# Shaping a minibinder for a DNA-deoxyinosine glycosylase

The target is a DNA-deoxyinosine glycosylase, a DNA repair enzyme, from an Alphaproteobacteria bacterium. Its site consists mostly of loops, bordered by helices and strands, and carries several arginines.

Target sequence: MKASTESSIPKRSFPPIADARARVLVLGTLPGEESLRRREYYAHPRNLFWPIVFALFGATPAMNYAERLAFVAARRIALWDVCELAEREASADAAIRRERPNAIDRLLDTHPLIRAVAFNGSGARRLYDRHFARRAELAYLALPSTSPAHARLDFAAKLARWTALREALSGL

Starting minibinder, 64 residues: MYEDMSYAELVNLFFKAVEAGADISFIYELAKLILEKREEDPGIGKRLGFTEDEQEDVADYLYN

Modelled complex:
């Protein structure tokens, strides 16, 4: 049944992927172009997020996006981005529309089992710190960007740095 | 128009656009132009004094 097919979808932030059991929140800056087009986190074919996250647990990425989401949820990983997407304004004078963070404080308040926030790339970290105070009870992990243009670290080196995410999930 | 801007001008405009919350399509267009110039001259950002973090940020906005 095709009850809700949309002919066009406004450009806007993705909702967080989080359930009540989430332990670590992973934040990027904003969806990239391919991700926005597909409405999927980290959809660019050369982005290493999915290969890395699956490899942390000895697996290879599922082909189906819903299965990828089920995998991260089962590992108590929540996903979001720091900033809300700005839509193109009808007027160039939409100056009151400045960089807007997502409601990350509310997400943290409503998911009290989250013990760490992991930044996918330094941009996400800097944007987070611009808009939010770090909470004393949370660990904050600065992870190398999974973007394909982050070529200085190869896959193995990025994977090694991303083990901090797995360690945070194990309760230590 | 933007195709005629220097690398440094494009990067500076990019970060200003991000801070202003500009339309995401404009931010993607700037990122594409920056990365095209970087492809043509891989050392340009470093020679002009941009940090690796600044250069990675551009890619993150496009490829996350």
């Amino acid at each position: 049944m095709k009850a809700s097919t949309e002919s066009s979808i406004p450009k806007r932030s993705f909702p967080p992927i989080a359930d009540a059991r989430a332990r670590v929140l992973v934040l990027g800056t904003l969806p990239g172009e391919e991700s926005l087009r597909r409405r999927e986190y980290y959809a660019h074919p050369r982005n290493l997020f999915w290969p890395i996250v699956f490899a942390l647990f000895g697996a290879t990425p599922a082909m189906n996006y819903a299965e990828r989401l089920a995998f991260v949820a089962a590992r108590r990983i929540a996903l979001w981005d720091v900033c809300e997407l700005a839509e193109r304004e009808a007027s160039a004078d939409a100056a009151i529309r400045r960089e807007r963070p997502n409601a990350i404080d509310r997400l943290l308040d409503t998911h009290p089992l989250i013990r760490a926030v992991a930044f996918n790339g330094s941009g996400a970290r800097r944007l987070y710190d611009r808009h939010f105070a770090r909470r004393a009870e949370l660990a904050y992990l600065a992870l190398p960007s999974t973007s394909p243009a982050h070529a200085r670290l190869d896959f193995a080196a990025k994977l090694a740095r991303w083990t901090a995410l797995r360690e945070a999930l194990s309760g230590l | 128009m933007y195709e005629d801007m220097s690398y440094a001008e494009l990067v500076n405009l990019f970060f200003k656009a991000v801070e202003a919350g500009a339309d995401i399509s404009f931010i993607y267009e700037l990122a594409k132009l920056i990365l095209e110039k970087r492809e043509e001259d891989p050392g340009i950002g470093k020679r002009l004094g941009f940090t690796e973090d600044e250069q990675e940020d551009v890619a993150d906005y496009l490829y996350n």

All structures and outcomes here come from prediction, and none has been measured. Each round mutates the current lead, the best binder so far, beginning with the starting design.

## A connecting loop and two helices

What does Asp23 to Pro do in the loop before the binder's helix 2?

Prediction: The variant ranks lower and is set aside. Asp23 rests against target Arg88 and hydrogen-bonds to its backbone, whereas proline only grazes that residue. Binder Ile24 and Ser25 also lose target Lys11, suggesting that the disturbance spreads into the helix.

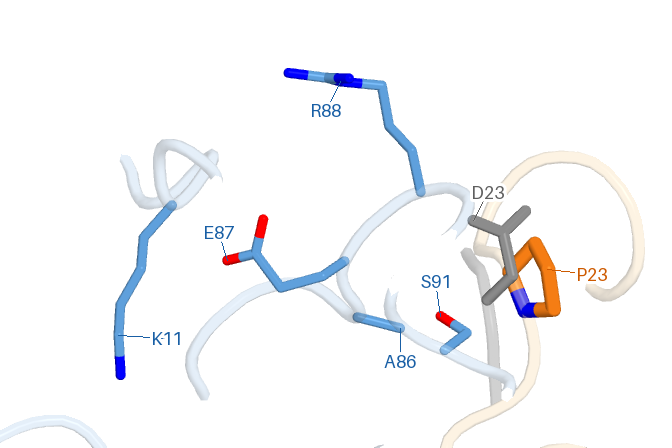
Asp23 to Pro, with the old side chain gray, the new one orange, and target residues including Lys11 and Arg88 blue. Here and below, any dashes link polar atoms that lie close in one sampled model; the text follows the consensus of the predictions, so the two can differ.

What if two charges are reversed, Lys32 to Glu in helix 2 and Glu56 to Lys in helix 4?

Prediction: Computed binding drops sharply. In the current lead, Lys32 forms a salt bridge with target Glu33, and Glu56 hydrogen-bonds to target His150. The variant cannot be placed reliably. Repulsion between the new Glu32 and the target's glutamate is plausible, but either mutation could be responsible.

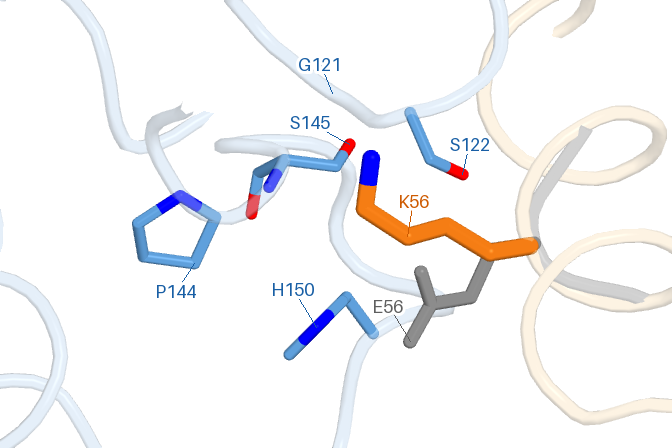
Glu56 to Lys, overlaid on the earlier pose, near target Ser122, Ser145 and His150.

## Around helices 1 and 2

How does the binder fare with Met5 to Lys in its opening loop and Val18 to Phe in helix 1?

Prediction: It ranks far lower. Position 5 makes no lasting contact in either form. Val18 brushes target Glu99, while phenylalanine lies against target Arg98, and binder Tyr28 loses its hydrogen bond to the backbone of target Gly32. A new contact alone does not guarantee a better design.

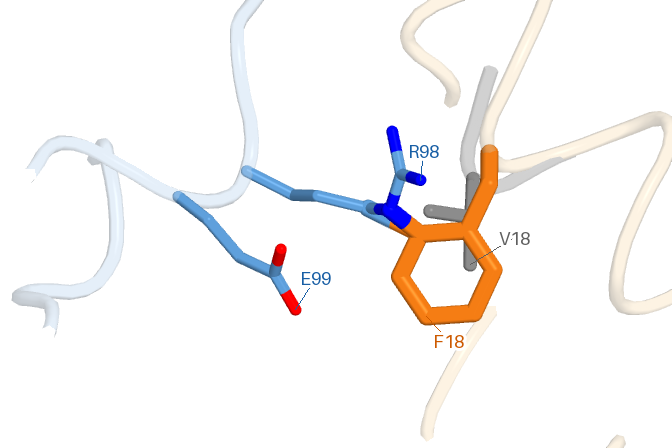
Val18 to Phe beside target Arg98 and Glu99, with the old binder overlaid on the new pose.

One residue along helix 1, what comes of Glu19 to Ile?

Prediction: The variant ranks higher and becomes the current lead. Glu19 skims target Arg98, Glu99 and Arg130, and isoleucine has no steady partner. The binder shifts, however: its Asp53 settles against target Arg126, its Asp60 hydrogen-bonds to target Thr29, and its Tyr61 gains a backbone bond with target Glu33. Binder Ser25, Tyr28 and Glu56 give up hydrogen bonds in exchange, so the benefit seems to lie in the overall seating.

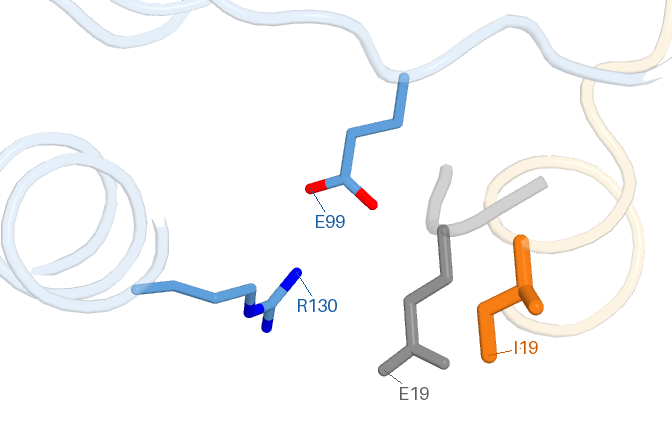
Glu19 to Ile near target Glu99 and Arg130.

What follows from Ile24 to Glu in helix 2 together with Glu52 to Ile in helix 4?

Prediction: Predicted binding is much weaker, and no dependable pose emerges. Ile24 normally leans on target Lys11, while Glu52 pairs with target Arg152. The mutations put a charge at a packing position and remove one from a salt bridge, and either could be costly.

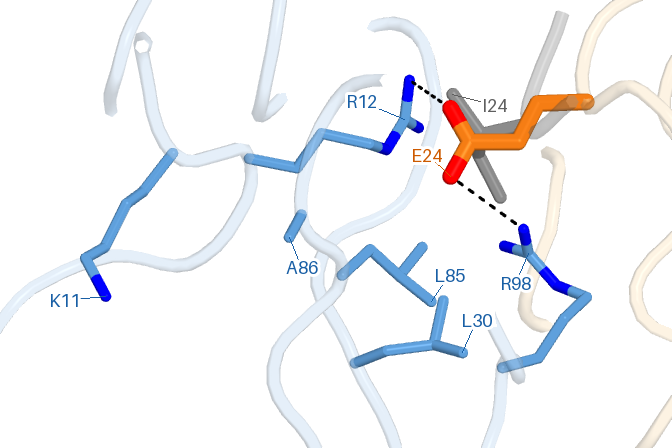
Ile24 to Glu among target Lys11, Leu30, Leu85 and Arg98.

Does Tyr28 to Ser, in helix 2, make a difference?

Prediction: The design underperforms badly in silico. Tyr28 hydrogen-bonds to the backbone of target Pro31 and covers target Gly32, Glu33 and Leu36. With serine, the binder's placement becomes uncertain. Serine keeps a hydroxyl but lacks the reach and broad ring that this surface apparently needs.

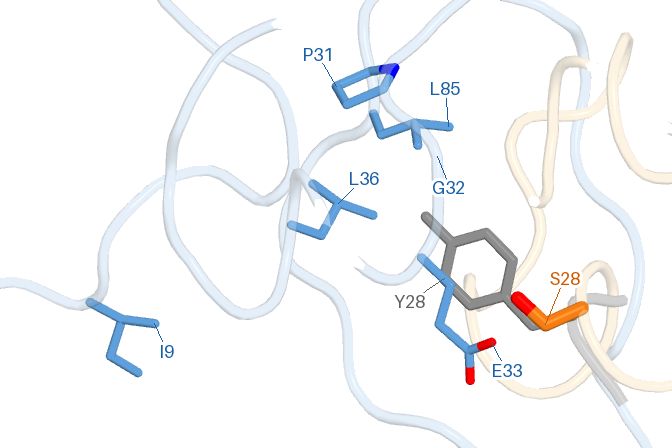
Tyr28 to Ser beside target Pro31, Gly32, Glu33 and Leu36.

What happens with Gly21 to Lys, in the loop after helix 1, and Gly45 to Ala in helix 3?

Prediction: Computed binding goes up, and both mutations are carried forward. Gly21 hardly reaches target Arg98, whereas Lys21 hydrogen-bonds through its backbone to target Arg97 and also bonds to the backbone of target Glu99. Position 45 stays out of steady contact, though alanine generally stabilizes a helix better than glycine. Both mutations may contribute.

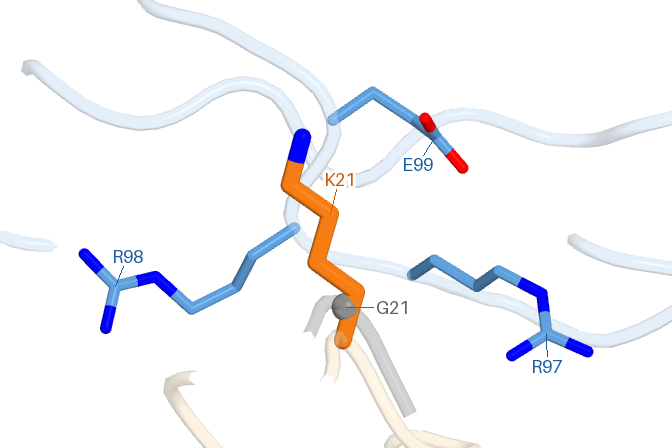
Gly21 to Lys alongside target Arg97, Arg98 and Glu99.

## Helix 4, the chain end and the wider interface

How does Asp53 to Glu, in helix 4, compare?

Prediction: It ranks far below the current lead. Glutamate keeps the salt bridge and packing with target Arg126 but loses aspartate's hydrogen bond to target Ser122. Contacts also lapse at binder Lys21 and Tyr63. Since the charge is unchanged, side-chain length appears to matter here.

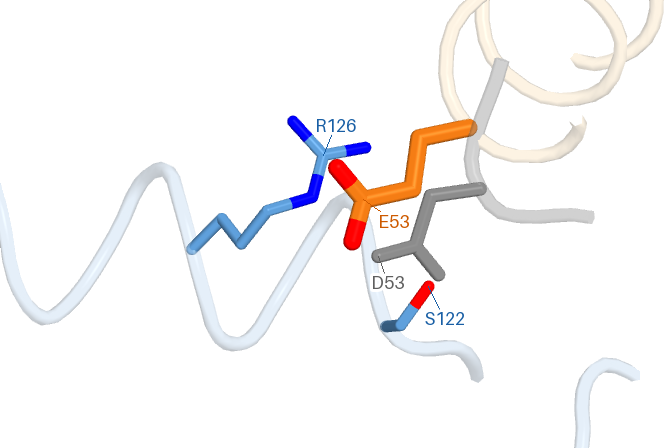
Asp53 to Glu with target Ser122 and Arg126.

What if Lys21 goes back to Gly, alongside Ile44 to Ala in helix 3?

Prediction: Computed binding falls steeply. The loop loses its hydrogen bonds to target Arg97 and Glu99, which fits a useful role for Lys21. Position 44 has no lasting target contact, but shrinking it could loosen the binder's own fold, so the loss cannot be assigned to the loop alone.

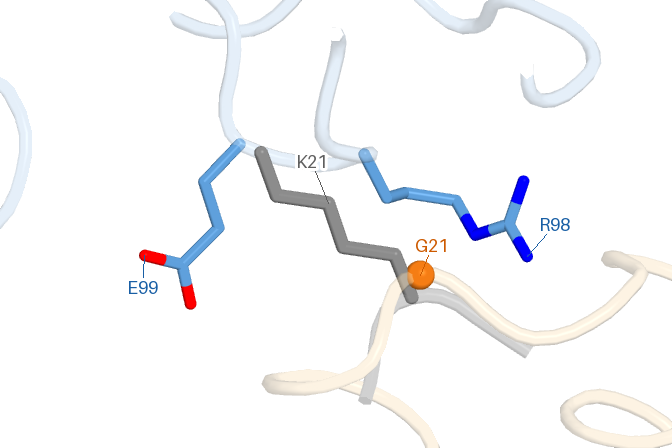
Lys21 to Gly near target Arg98 and Glu99.

What is the effect of Lys32 to Arg in helix 2 with Asn64 to Ser at the chain's end?

Prediction: The pair ranks much lower. Arg32 retains the salt bridge to target Glu33. Ser64 keeps the backbone bonds to target Gly32 and Ser35 and adds a hydrogen bond to target Leu30. The cost may arise elsewhere, as binder Tyr28 loses its hold on target Pro31 and Gly32, and binder Lys21 its bond to target Glu99.

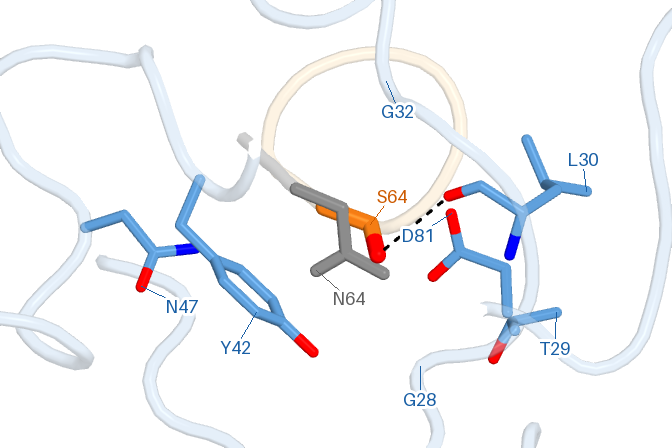
Asn64 to Ser amid target Thr29, Leu30, Gly32 and Tyr42.

Within helix 4, how do Ala59 to Ser and Tyr63 to Ile perform?

Prediction: They underperform heavily in silico, leaving no trustworthy pose. Ala59 only skims the target, but Tyr63 nestles against target His44, Ser147, Pro148 and Ala149. Exchanging that ring for a shorter, branched side chain is the likelier cause, although the serine is not tested alone.

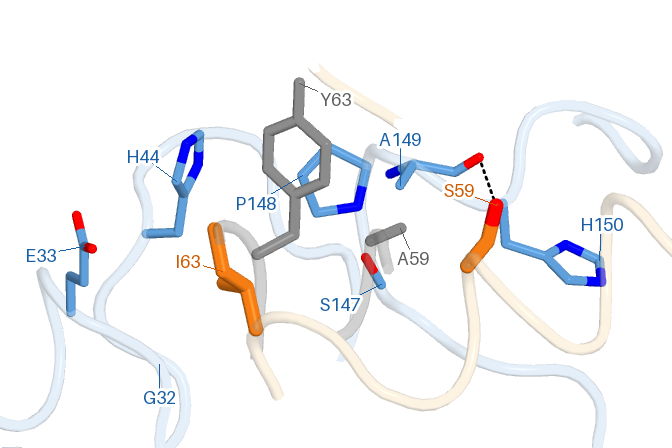
Tyr63 to Ile and Ala59 to Ser near target His44, Ser147, Pro148 and Ala149.

And what of Tyr63 to Asn combined with Asn64 to Lys?

Prediction: Predicted binding is far weaker, with no settled placement. Asparagine probably cannot replace the ring's packing around target His44 and Pro148. Lysine might also disturb the binder's terminal backbone bonds to target Gly32 and Ser35.

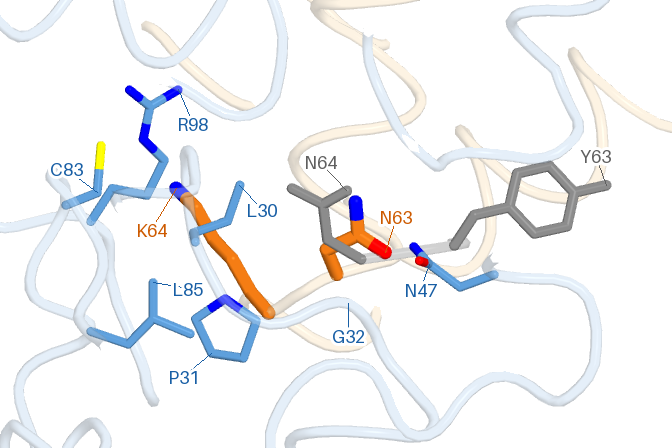
Tyr63 to Asn and Asn64 to Lys, overlaid on the earlier pose, near target Leu30, Gly32 and Asn47.

Where do Ala22 to Phe, in the loop after helix 1, and Glu56 to Arg in helix 4 leave the design?

Prediction: It ranks far lower. Phenylalanine, like alanine, merely brushes target Arg97. Arg56 lies against target His150 in place of glutamate's hydrogen bond to target Ser122, and contacts slip at binder Lys21 and Tyr63. Both positive residues tried at 56 accompany large losses, as might be expected at an arginine-rich site, but neither comes alone.

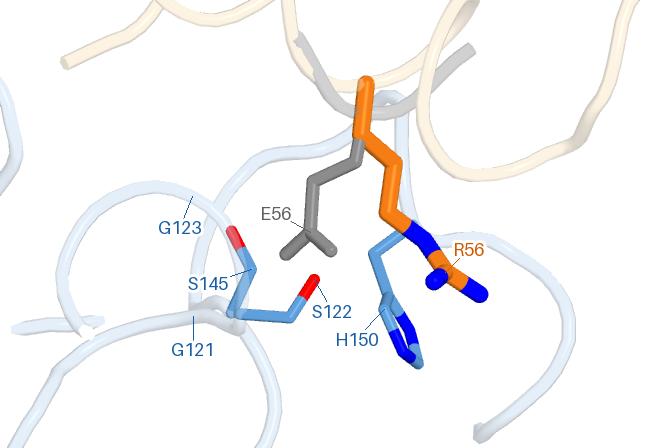
Glu56 to Arg beside target Ser122, Ser145 and His150.

What does Asp60 to Leu do in helix 4?

Prediction: Computed binding goes down by a wide margin. Asp60 sits against target Thr29 and hydrogen-bonds to it, while the leucine variant has no reliable pose. Leucine's side chain is bulkier and cannot hydrogen-bond, suggesting that this spot needs a compact polar group.

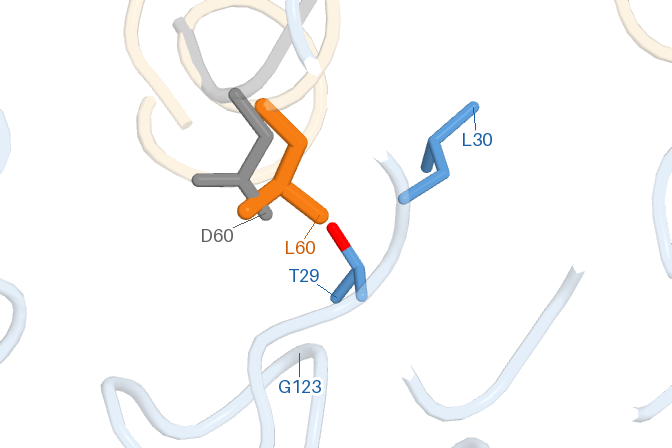
Asp60 to Leu near target Thr29, Leu30 and Gly123.

How about Tyr28 to Gln in helix 2 with Asp57 to Leu in helix 4?

Prediction: The variant greatly underperforms in silico, and its pose moves. Gln28 still meets target Glu33 but gives up target Pro31, Gly32 and Leu36. Leu57 trades a salt bridge with target Arg126 for faint contact with target Thr29 and Leu30. Either loss could matter, and the first echoes the serine round at position 28.

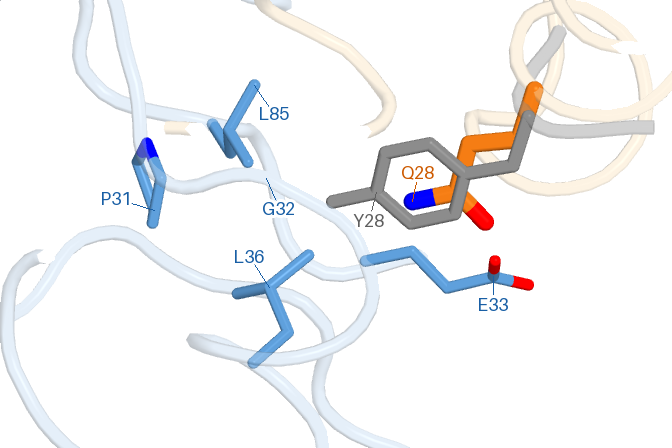
Tyr28 to Gln with target Pro31, Gly32, Glu33 and Leu36.

## The loop after helix 1 and the end of helix 4

Back in the loop, what does Ala22 to Leu change?

Prediction: Predicted binding is weaker. Alanine lightly touches target Ile96 and Arg97, whereas leucine grazes target Arg88. Binder Ile24 loses its packing with target Leu85, and binder Tyr63 with target Ser147. As with phenylalanine, extra bulk adds no firm contact and may unsettle the fit.

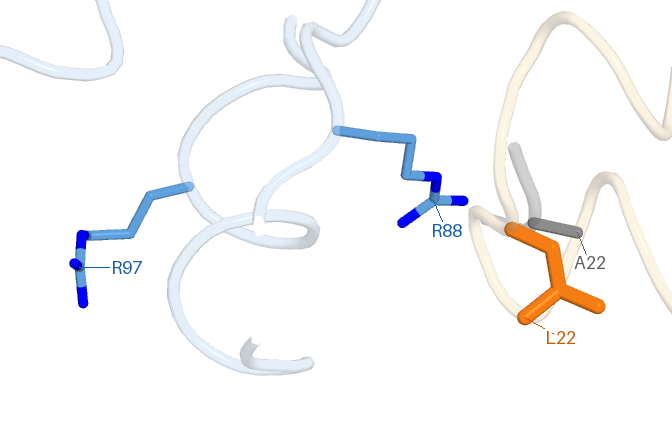
Ala22 to Leu near target Arg88 and Arg97.

How does the design respond to Ala59 to Gly in helix 4?

Prediction: It ranks about the same, and the current lead keeps alanine. Both residues make only glancing contact with target Ser147 and Ala149, so the methyl group seems to contribute little.

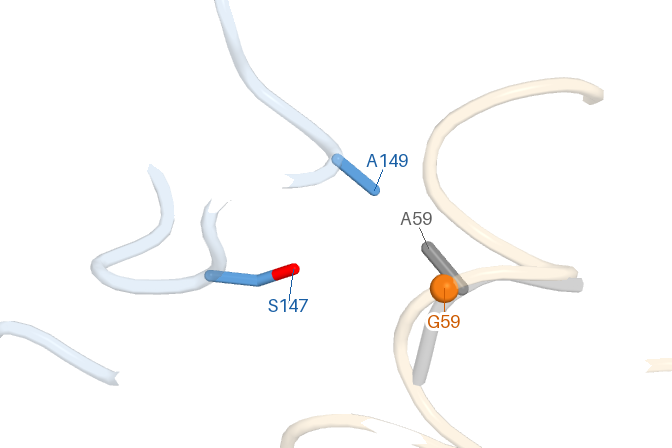
Ala59 to Gly beside target Ser147 and Ala149.

What results from Asp23 to Ile in the loop and Tyr63 to Met in helix 4?

Prediction: Computed binding drops a long way, and the binder has no convincing placement. In the current lead, Asp23 only skims target Ala95, Ile96 and Arg97, while Tyr63 fits closely around target His44 and Pro148. Flexible methionine may be a poor substitute for the ring, though the isoleucine could share the blame.

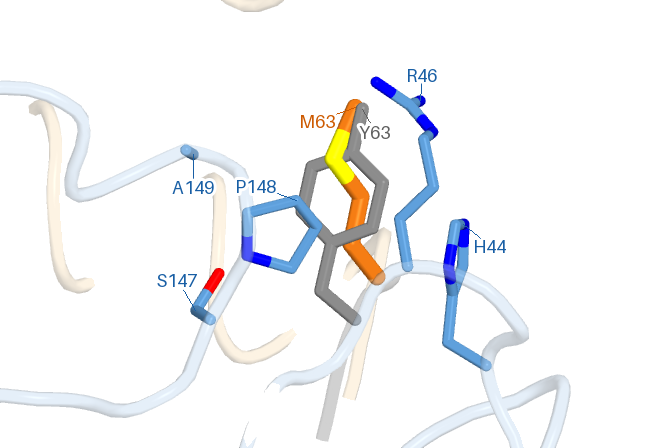
Tyr63 to Met among target His44, Arg46, Ser147 and Pro148.

What does Asp23 to Pro do now, paired with Leu62 to Val in helix 4?

Prediction: The variant outperforms the current lead in silico and replaces it. Pro23 rests against target Ala95 and Arg97, and binder Lys32 gains packing with target Glu33. Val62, like leucine, just brushes target Gly32, Glu33 and His44. Proline ranks lower in the first round, where it costs a hydrogen bond to target Arg88, but here that bond is already absent. The changed setting may explain the reversal, although valine's share is unknown.

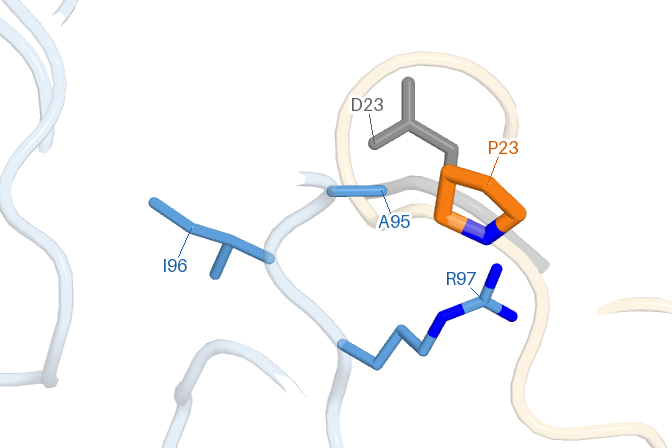
Asp23 to Pro alongside target Ala95, Ile96 and Arg97.

## The whole interface

The best design overall ranks far higher than the start and has a confidently predicted interface. It carries Glu19 to Ile, Gly21 to Lys, Asp23 to Pro, Gly45 to Ala and Leu62 to Val.

Final sequence: MYEDMSYAELVNLFFKAVIAKAPISFIYELAKLILEKREEDPGIAKRLGFTEDEQEDVADYVYN

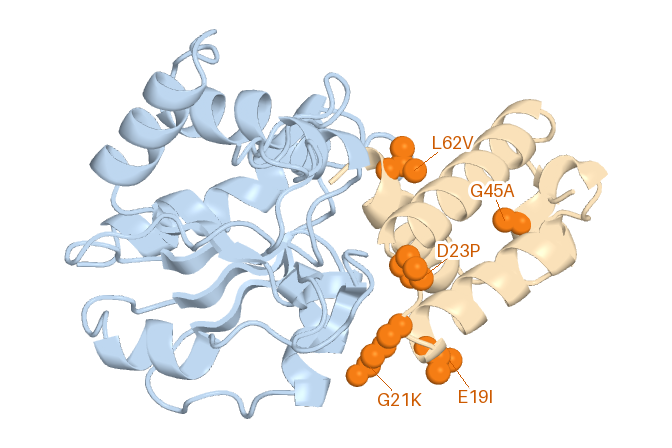
The final complex, with the target pale blue, the binder pale orange and side chains that differ from the start as orange spheres.

The predictions favor a binder with an acidic helix 4. Its Glu52 pairs with target Arg152, and its Asp53 and Asp57 with target Arg126. Binder Asp53 and Glu56 hydrogen-bond to target Ser122, and binder Asp60 to target Thr29. Single mutations support aspartate most directly at 53 and 60.

They also favor tyrosine at binder position 28, over target Pro31 to Leu36, and at 63, against target His44 and Pro148, though the evidence for 63 comes only from paired mutations. Hydrophobic Ile24, positive Lys32 and terminal Asn64 round out this face of the binder. In its loop, the preferred combination is Lys21, a small residue at 22 and Pro23, lying along target Ala95 to Glu99.

The predictions argue against shrinking the tyrosines, removing or reversing the helix 4 charges, lengthening Asp53 and adding bulk at 22. The computed gains come from mutating positions with little or no target contact while the established aromatic and acidic residues stay in place.